User: The target is an RNA polymerase ECF-type sigma factor from Flavobacteriaceae.

Target sequence: MNRNINDISLQQELRNGNRDALRKVYVNYRADFLKYAFTYKLSEEDALDIYHDTIIAFNKSFTQNKINITKSSIKTYLFGIGKNKIYNHFKKNKKIHLVKDRKDEAYESIEIDDVTPTIEQIALSKALQKISESCRTLLKLFYFRNLDIEEIVNLTDYKDANTVSSHKSRCMKKLKALVKNE

Starting minibinder: MSIIEKLKEAILEFEKKLNDDSVDPAEKLKSLAEIGKNMPFNFSEKLKSQKKLVKEIRENDEQEKEFFRIIEKDFLKKILQFLKEVFLGEN

Here is the predicted structure of the unmutated complex.
Amino acid sequence: MNRNINDISLQQELRNGNRDALRKVYVNYRADFLKYAFTYKLSEEDALDIYHDTIIAFNKSFTQNKINITKSSIKTYLFGIGKNKIYNHFKKNKKIHLVKDRKDEAYESIEIDDVTPTIEQIALSKALQKISESCRTLLKLFYFRNLDIEEIVNLTDYKDANTVSSHKSRCMKKLKALVKNE
Amino acid sequence: MSIIEKLKEAILEFEKKLNDDSVDPAEKLKSLAEIGKNMPFNFSEKLKSQKKLVKEIRENDEQEKEFFRIIEKDFLKKILQFLKEVFLGEN
Repeated sequence: MNRNINDISLQQELRNGNRDALRKVYVNYRADFLKYAFTYKLSEEDALDIYHDTIIAFNKSFTQNKINITKSSIKTYLFGIGKNKIYNHFKKNKKIHLVKDRKDEAYESIEIDDVTPTIEQIALSKALQKISESCRTLLKLFYFRNLDIEEIVNLTDYKDANTVSSHKSRCMKKLKALVKNE
Repeated sequence: MSIIEKLKEAILEFEKKLNDDSVDPAEKLKSLAEIGKNMPFNFSEKLKSQKKLVKEIRENDEQEKEFFRIIEKDFLKKILQFLKEVFLGEN
């Protein structure tokens, strides 16, 4: 079926607070948004945080304001919100250090108790330094940035999903071997 | 019990907490922080972002709270997958 039919049904589900609909939007546009945000030289971490804020605002537009998008696509509307949040990120003069609130007192107690990494954690760090930069990048994107194989293809110069998957497998095999040898 | 076996048990215990939806997301993050203090790729800063997101979600309606618990869970599942593959030999 064409995009217009799916878009109408998807908007109804979003207005009804359907979590699968919102998750579908979240996953479908994540790679494209990160690529867009990178043109502003945002870090991967900041870009993803802004994306989450964008998705929250997007969801509220449907669940609370019951909007009906007729002049543009869901993607265009989502990115419109995202562009504003990227702009505001660079205008931030807010007290970033206020993230230490009263709940941090409990977490500070825990942090004081856990000072020294284990031998295995040191071995992992050393092993990561020994694998190629392309391996470190790929493992970071897949495991630590929560991107799937298709999203990585979209964000990088890899030719296809099979190439990404094969390289990830080789990278993990090498990493495991290095960790064991430490 | 060796240090290696203690780490493996901690990873398995984290998995149990992650799969238990009755466990508070903050408790899940604490359990992961104990395992991952020297984790790569700015993991500590990422954990701070997740804690902030959980706090902001708690100020919103229940549907948004549950959606962002799912995002956090998906993130934590990928970290768990990495730990299991590297330290437990799983795929």

All the structures and binding outcomes discussed here are computed predictions, not measurements.

The first swap is binder Phe82 to Val, in helix 4, where the ring rests against target Leu124, Tyr143, Phe144, Met172 and Leu175. Is this variant expected to bind worse than its parent, the starting design?

Advisor: Yes, it is predicted to bind far worse, so the parent stays. No reliable bound arrangement emerges. Valine is probably too small to fill the hydrophobic space the ring occupies.

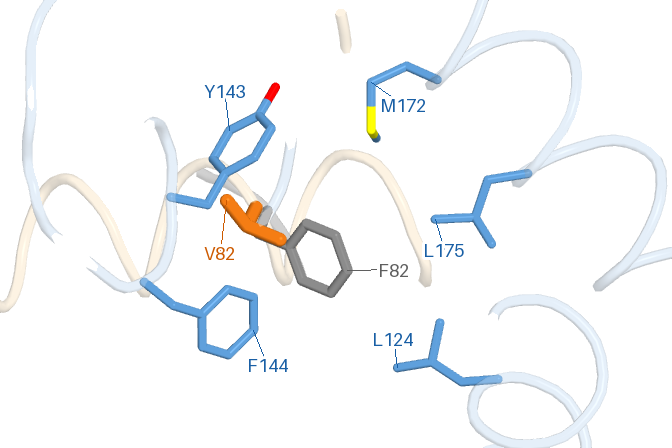
Phe82 to Val laid onto the parent's pose, with the old side chain gray, the new one orange, and target Leu124, Tyr143, Phe144, Met172 and Leu175 blue. Here and below, any dashes link polar atoms that lie close in one sampled model; the discussion ignores those that don't recur across predictions.

User: Further along helix 4, Phe87 touches target Glu120 and Leu124. Does Phe87 to Lys strengthen predicted binding?

Advisor: No, predicted binding gets much weaker, and the swap is dropped. The binder cannot be placed with confidence. Lysine could in principle pair with Glu120, but losing the ring's nonpolar surface seems to matter more.

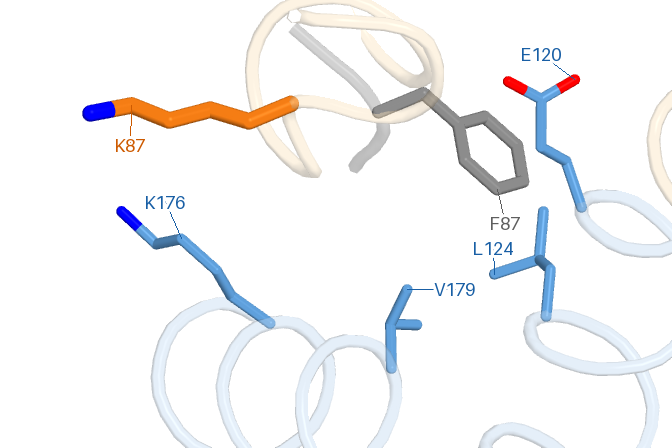
Phe87 to Lys, with target Glu120, Leu124, Lys176 and Val179.

User: Asn38, in binder helix 2, lies against target Pro117. Does Asn38 to Phe make this a better binder in the predictions?

Advisor: No, it comes out about the same, so the parent keeps asparagine. The ring spreads over target Val115, Thr116, Pro117 and Gln121, and binder Phe75 meets target Asn146. Covering this partly polar stretch, mostly loop, apparently earns little.

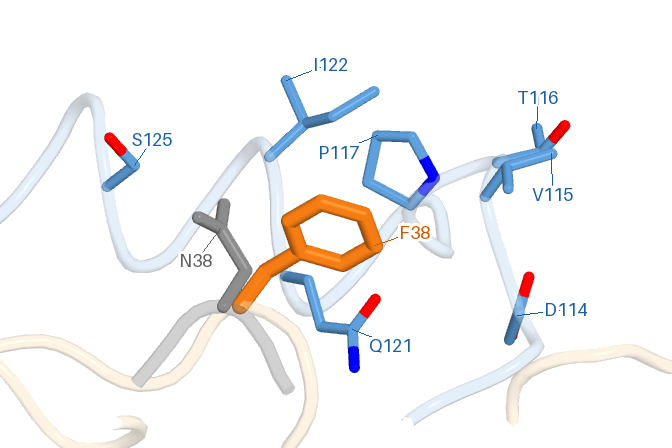
Asn38 to Phe, with target Val115, Thr116, Pro117 and Gln121.

User: Phe67 in helix 4 sits among target Leu22, Arg23, Tyr26 and Ile55. Should we expect Phe67 to Tyr to bind worse than the parent?

Advisor: No, the prediction is about the same, and the parent stands. Tyrosine touches target Leu22, Ile55 and Ile56 and hydrogen-bonds to the His52 backbone, while binder Ile70 reaches target Arg19. This looks like an even trade for the contacts with Arg23 and Tyr26.

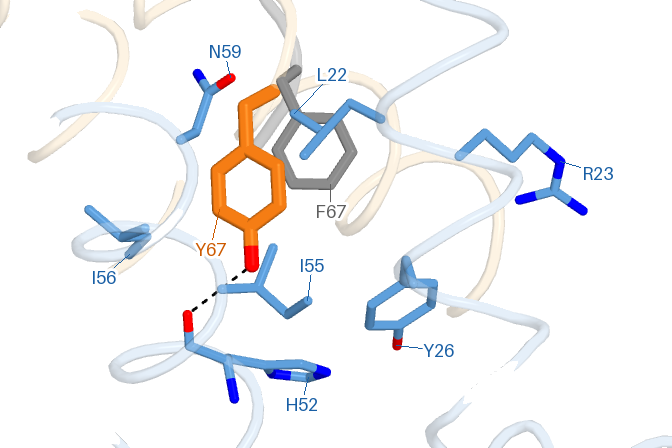
Phe67 to Tyr, with target Leu22, Arg23, Tyr26, His52, Ile55 and Ile56.

User: Leu7 in helix 1 leans on target Glu120. Does Leu7 to Glu strengthen modelled binding?

Advisor: No, modelled binding stays about the same, so leucine remains. The glutamate still touches Glu120, bringing like charges together. Perhaps the spot is exposed enough for water to soften the repulsion.

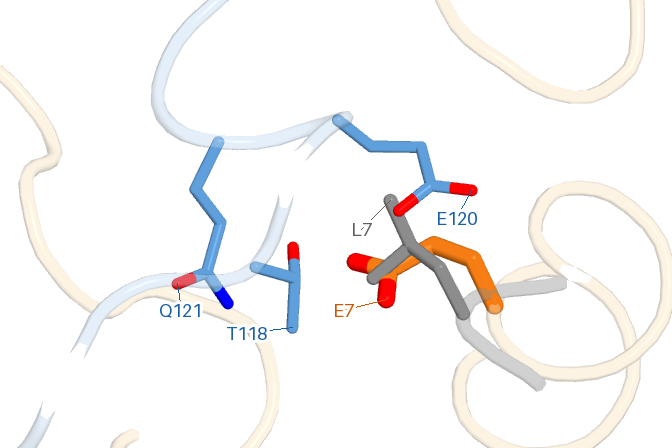
Leu7 to Glu, with target Thr118, Glu120 and Gln121.

User: Lys46 in helix 3 only grazes target Leu48. Does Lys46 to Pro make a better predicted binder?

Advisor: Yes, it does, and this variant becomes the parent. Proline itself just brushes target Phe144 and Arg145, but binder Leu53, Glu56 and Phe75 now meet target His52, Ile56 and Arg145, respectively. Its constrained backbone may set helix 3 in a position that helps other residues fit.

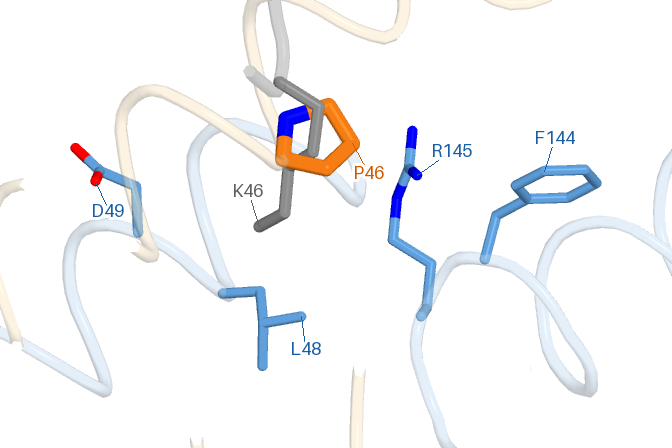
Lys46 to Pro, with target Leu48, Asp49, Phe144 and Arg145.

User: Ile71 in helix 4 rests on target Tyr26. Is Ile71 to Lys expected to bind worse than the new parent?

Advisor: Yes, far worse in the prediction, so isoleucine stays. Lysine finds no lasting partner and the binder shifts. Its Lys37 gains target Val115, but its Lys52 loses a salt bridge to target Asp53, and its Glu56 and Phe68 leave target Ile56. The nonpolar contact with Tyr26 probably helps hold the wider interface in place.

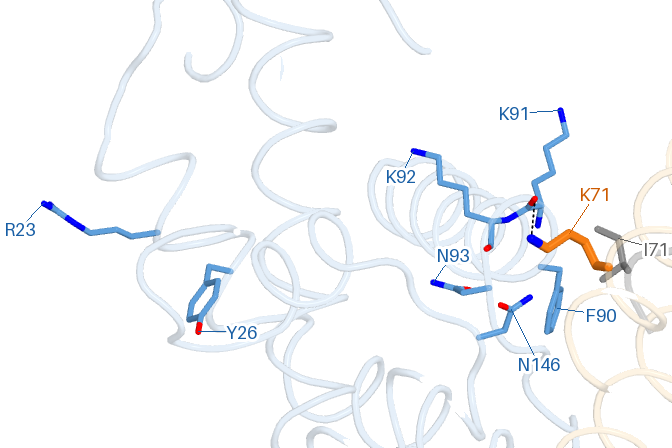
Ile71 to Lys, with target residues including Arg23, Tyr26 and Asn146.

User: Back at binder Phe87, which touches target Glu120 and Leu124, does Phe87 to Tyr strengthen predicted binding?

Advisor: No, predicted binding hardly changes, and the parent is kept. Tyrosine holds on to Leu124 and hydrogen-bonds to the Glu120 backbone. Set beside the lysine variant, this suggests that the ring is what counts and the hydroxyl is merely tolerated.

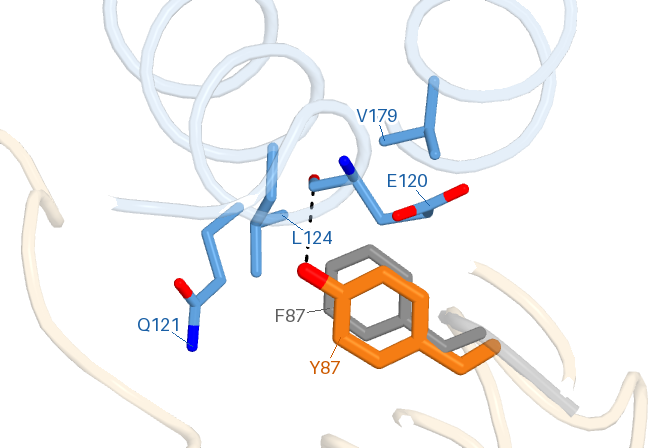
Phe87 to Tyr, with target Glu120, Gln121, Leu124 and Val179.

User: The binder's Glu45, in helix 3, makes faint contact with the target's own Glu45. Does binder Glu45 to Arg make a better predicted binder?

Advisor: No, a worse one, and it is set aside. Arginine lies against target Glu45, binder Lys37 forms a salt bridge with target Asp114, and binder Ser49 hydrogen-bonds to target Asp49. These contacts look favorable and do not explain the decline.

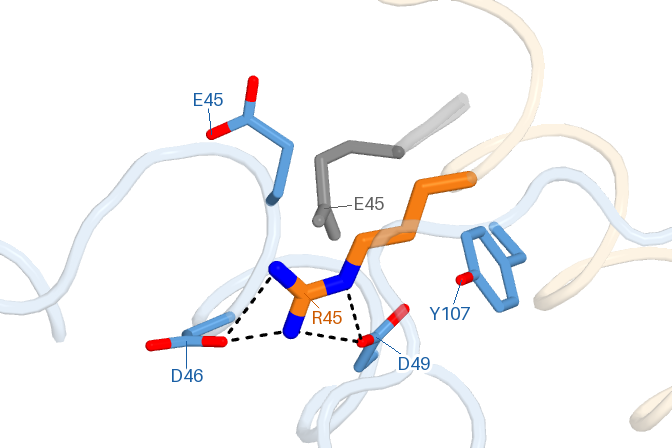
Binder Glu45 to Arg, with target Glu45, Asp46, Asp49 and Tyr107.

User: In helix 4, Phe67 now touches target Leu22, Arg23 and Tyr26, and Phe68 touches target Ile56. Should we expect Phe67 to Trp with Phe68 to Gln to bind worse than the parent?

Advisor: Yes, the pair is predicted to bind far worse, and neither swap is kept. Tryptophan settles against target Leu22, Ile55 and Ile56, while glutamine has no stable contact. The bulkier ring, the loss of its nonpolar neighbor, or both could be responsible.

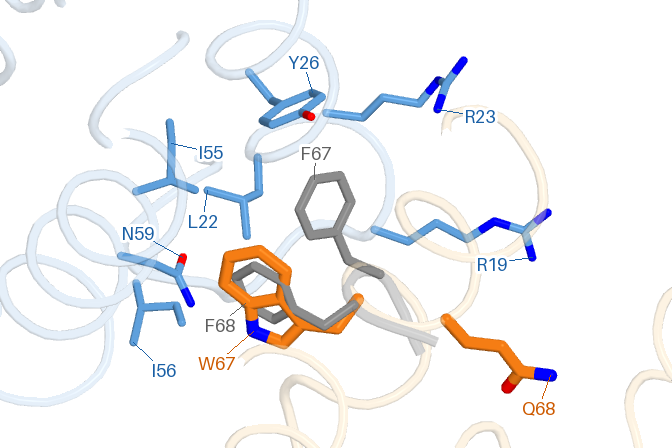
Phe67 to Trp and Phe68 to Gln, with target Leu22, Arg23, Tyr26, Ile55 and Ile56.

User: In the same helix, Glu64 hydrogen-bonds to target Asn59, and Ile71 sits on target Tyr26. Does Glu64 to Leu with Ile71 to Lys strengthen computed binding?

Advisor: No, computed binding gets much weaker, so the parent stays. Leucine touches Asn59 without the hydrogen bond, and lysine again lacks a steady partner. Binder Ser49 gains a hydrogen bond to target Asp49, while binder Leu53 leaves target His52. Ile71 to Lys causes a large drop alone, so it probably suffices here, leaving the leucine's effect unclear.

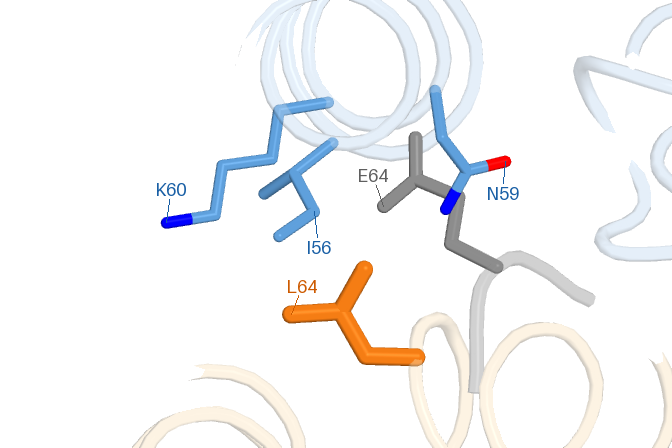
Glu64 to Leu, with the parent laid onto the new pose beside target Ile56, Asn59 and Lys60.

User: Asn91, in the binder's tail, just skims target Lys176. Does Asn91 to Ser make a better predicted binder?

Advisor: No, it's essentially no different, and it is not carried forward. Serine makes no persistent contact, suggesting that this end residue contributes little.

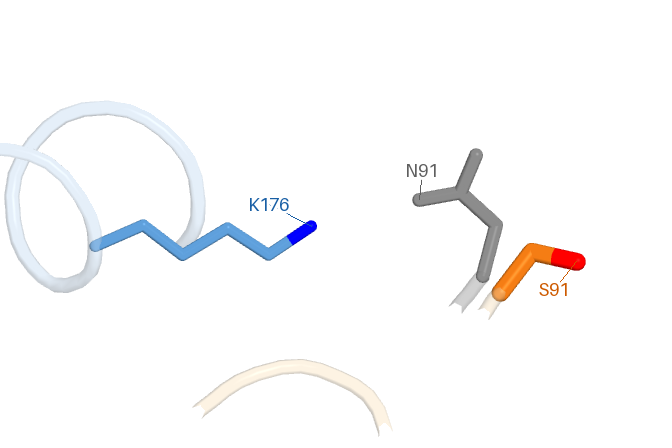
Asn91 to Ser, with target Lys176.

User: Lys52 in helix 3 forms salt bridges with target Asp49 and Asp53, and binder Phe82 nestles among target Leu124, Tyr143, Phe144, Met172 and Leu175. Is Lys52 to Met with Phe82 to Arg expected to bind worse than the parent?

Advisor: Yes, predicted binding is far worse, and both are dropped. There is no trustworthy pose to inspect. Putting a charge in the hydrophobic site is a plausible cause, given how valine fares there, but methionine also cannot form salt bridges, and this variant cannot separate the effects.

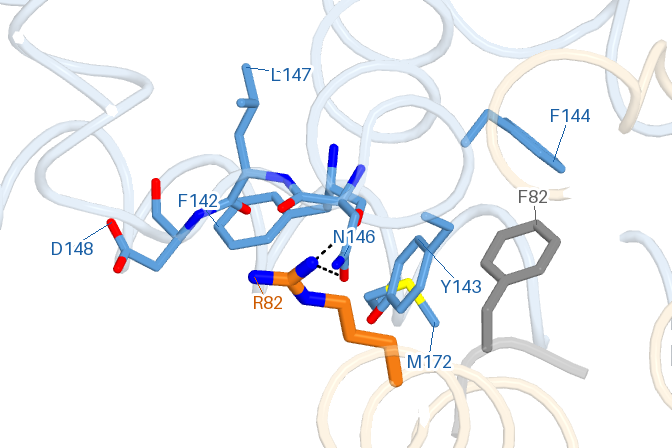
Phe82 to Arg, with target Phe142, Tyr143, Phe144 and Met172.

User: Asn42 in helix 3 has no consistent contact with the target. Does Asn42 to Leu strengthen predicted binding?

Advisor: Yes, it strengthens predicted binding and joins Pro46 in the parent. Leucine reaches target Leu128, Lys140 and Phe144, probably covering nonpolar surface that asparagine leaves unused. Binder Lys37, Met39 and Leu47 also gain target Val115, Ser125 and Ile110, respectively, although binder Pro40 leaves Ser125 and binder Lys52 loses its bridge to target Asp53.

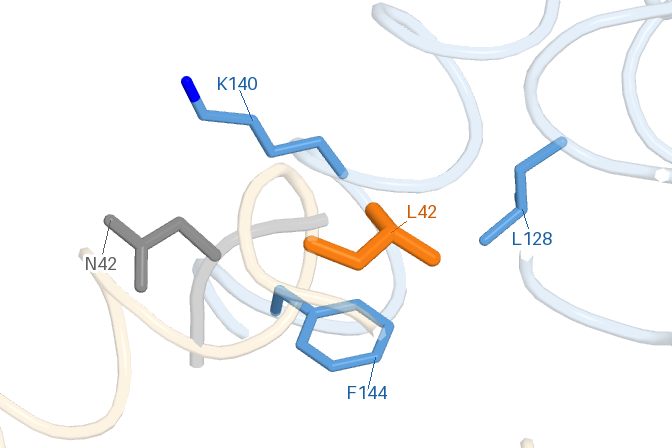
Asn42 to Leu, with the earlier binder laid onto the new pose beside target Leu128, Lys140 and Phe144.

User: Glu56 in helix 3 sits close to another negative charge, target Asp53. Does Glu56 to Arg make a better predicted binder?

Advisor: Yes, it does, and it becomes the parent. Arginine forms salt bridges with target Asp49 and Asp53, hydrogen-bonds to the Asp49 backbone and lies against His52. Binder Asp61 also pairs with target Lys60. Turning repulsion into attraction is the likely benefit.

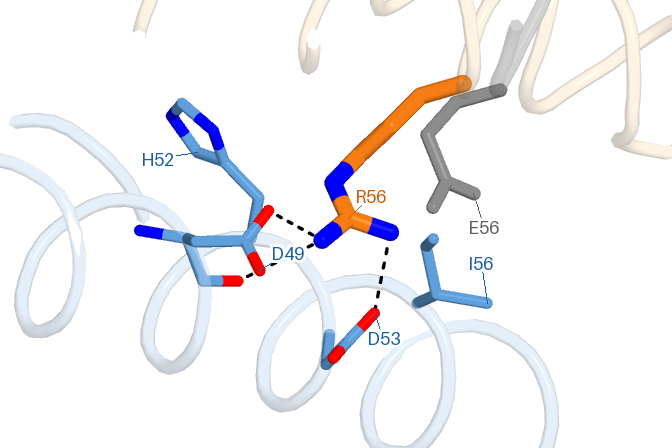
Glu56 to Arg, with target Asp49, His52, Asp53 and Ile56.

User: Asn38 in helix 2 now touches target Leu124, and Phe75 in helix 4 lies against target Arg145 and Asn146. Should we expect Asn38 to Ser with Phe75 to Asp to bind worse than the parent?

Advisor: No, it is predicted to bind better, and both swaps enter the parent. Serine keeps the Leu124 contact, and aspartate hydrogen-bonds to Asn146. Binder Ile4 and Lys37 gain target Glu182 and Thr116, respectively, and binder Lys6 pairs with target Glu120. Aspartate may suit its polar surroundings better than a ring, or the small serine may ease packing, but neither can be credited alone.

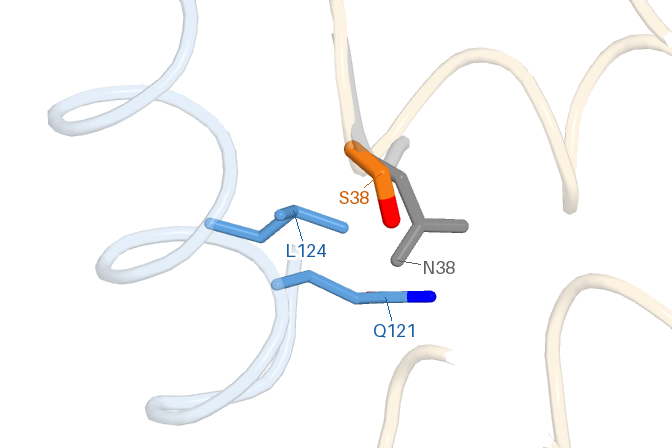
Asn38 to Ser, with target Gln121 and Leu124.

User: Binder Arg56 bridges target Asp49 and Asp53, bonds to the Asp49 backbone and touches His52. Does Arg56 to Lys strengthen modelled binding?

Advisor: No, modelled binding stays about the same, so arginine remains. Lysine keeps the salt bridges and the His52 contact without the backbone bond. Binder Gln63 meets target Thr63 and binder Glu64 pairs with target Lys60, while binder Lys52 loses its bridge to Asp49. Positive charge appears to be the main requirement here.

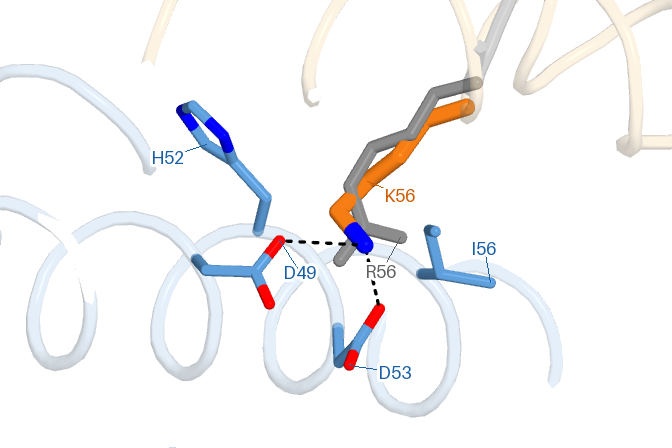
Arg56 to Lys, with target Asp49, His52, Asp53 and Ile56.

User: Asn60, in a binder loop, lightly brushes target Ile56. Does Asn60 to Gln make a better predicted binder?

Advisor: No, it's much the same, and the parent stands. The longer side chain rests on Ile56, and binder Pro40 regains target Ser125, but these additions seem too minor to matter.

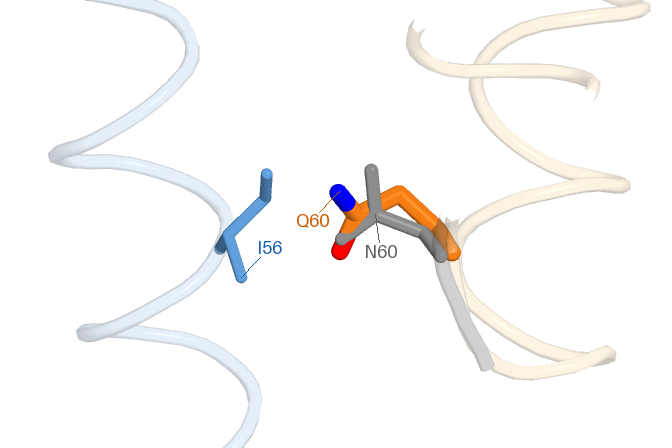
Asn60 to Gln, with target Ile56.

User: Which design is best overall?

Advisor: The one carrying Asn38 to Ser, Asn42 to Leu, Lys46 to Pro, Glu56 to Arg and Phe75 to Asp. It is predicted to bind far better than the start, with a confidently modelled interface.

Its sequence: MSIIEKLKEAILEFEKKLNDDSVDPAEKLKSLAEIGKSMPFLFSEPLKSQKKLVKRIRENDEQEKEFFRIIEKDDLKKILQFLKEVFLGEN

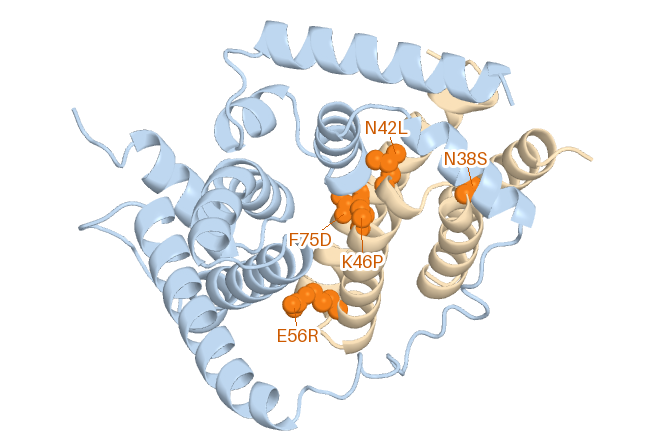
The whole final complex, with the target pale blue, the binder pale orange and the side chains that differ from the start as orange spheres.

User: What does this target want from a binder?

Advisor: The predictions favor hydrophobic anchors along binder helix 4. At one end, an aromatic ring at 67 and isoleucine at 71 cover the target around Leu22, Tyr26 and Ile55, with binder Phe68 beside them on target Ile56. At the other, binder Phe82 fits among target Tyr143, Phe144, Met172 and Leu175, supported by phenylalanine or tyrosine at 87.

In helix 3, they favor leucine at 42 and proline at 46 near target Lys140 and Phe144, and arginine or lysine at 56 facing target Asp49 and Asp53. Serine at 38 and aspartate at 75 are supported only as a pair.

They disfavor shrinking binder Phe82 to valine, lysine at 71 or 87, and arginine at 45, as well as Trp67 with Gln68 and Met52 with Arg82. Extra contacts alone often leave predicted binding unchanged, so the priorities are to preserve the anchors, cover nearby nonpolar surface and meet the target's aspartates with a positive charge at 56.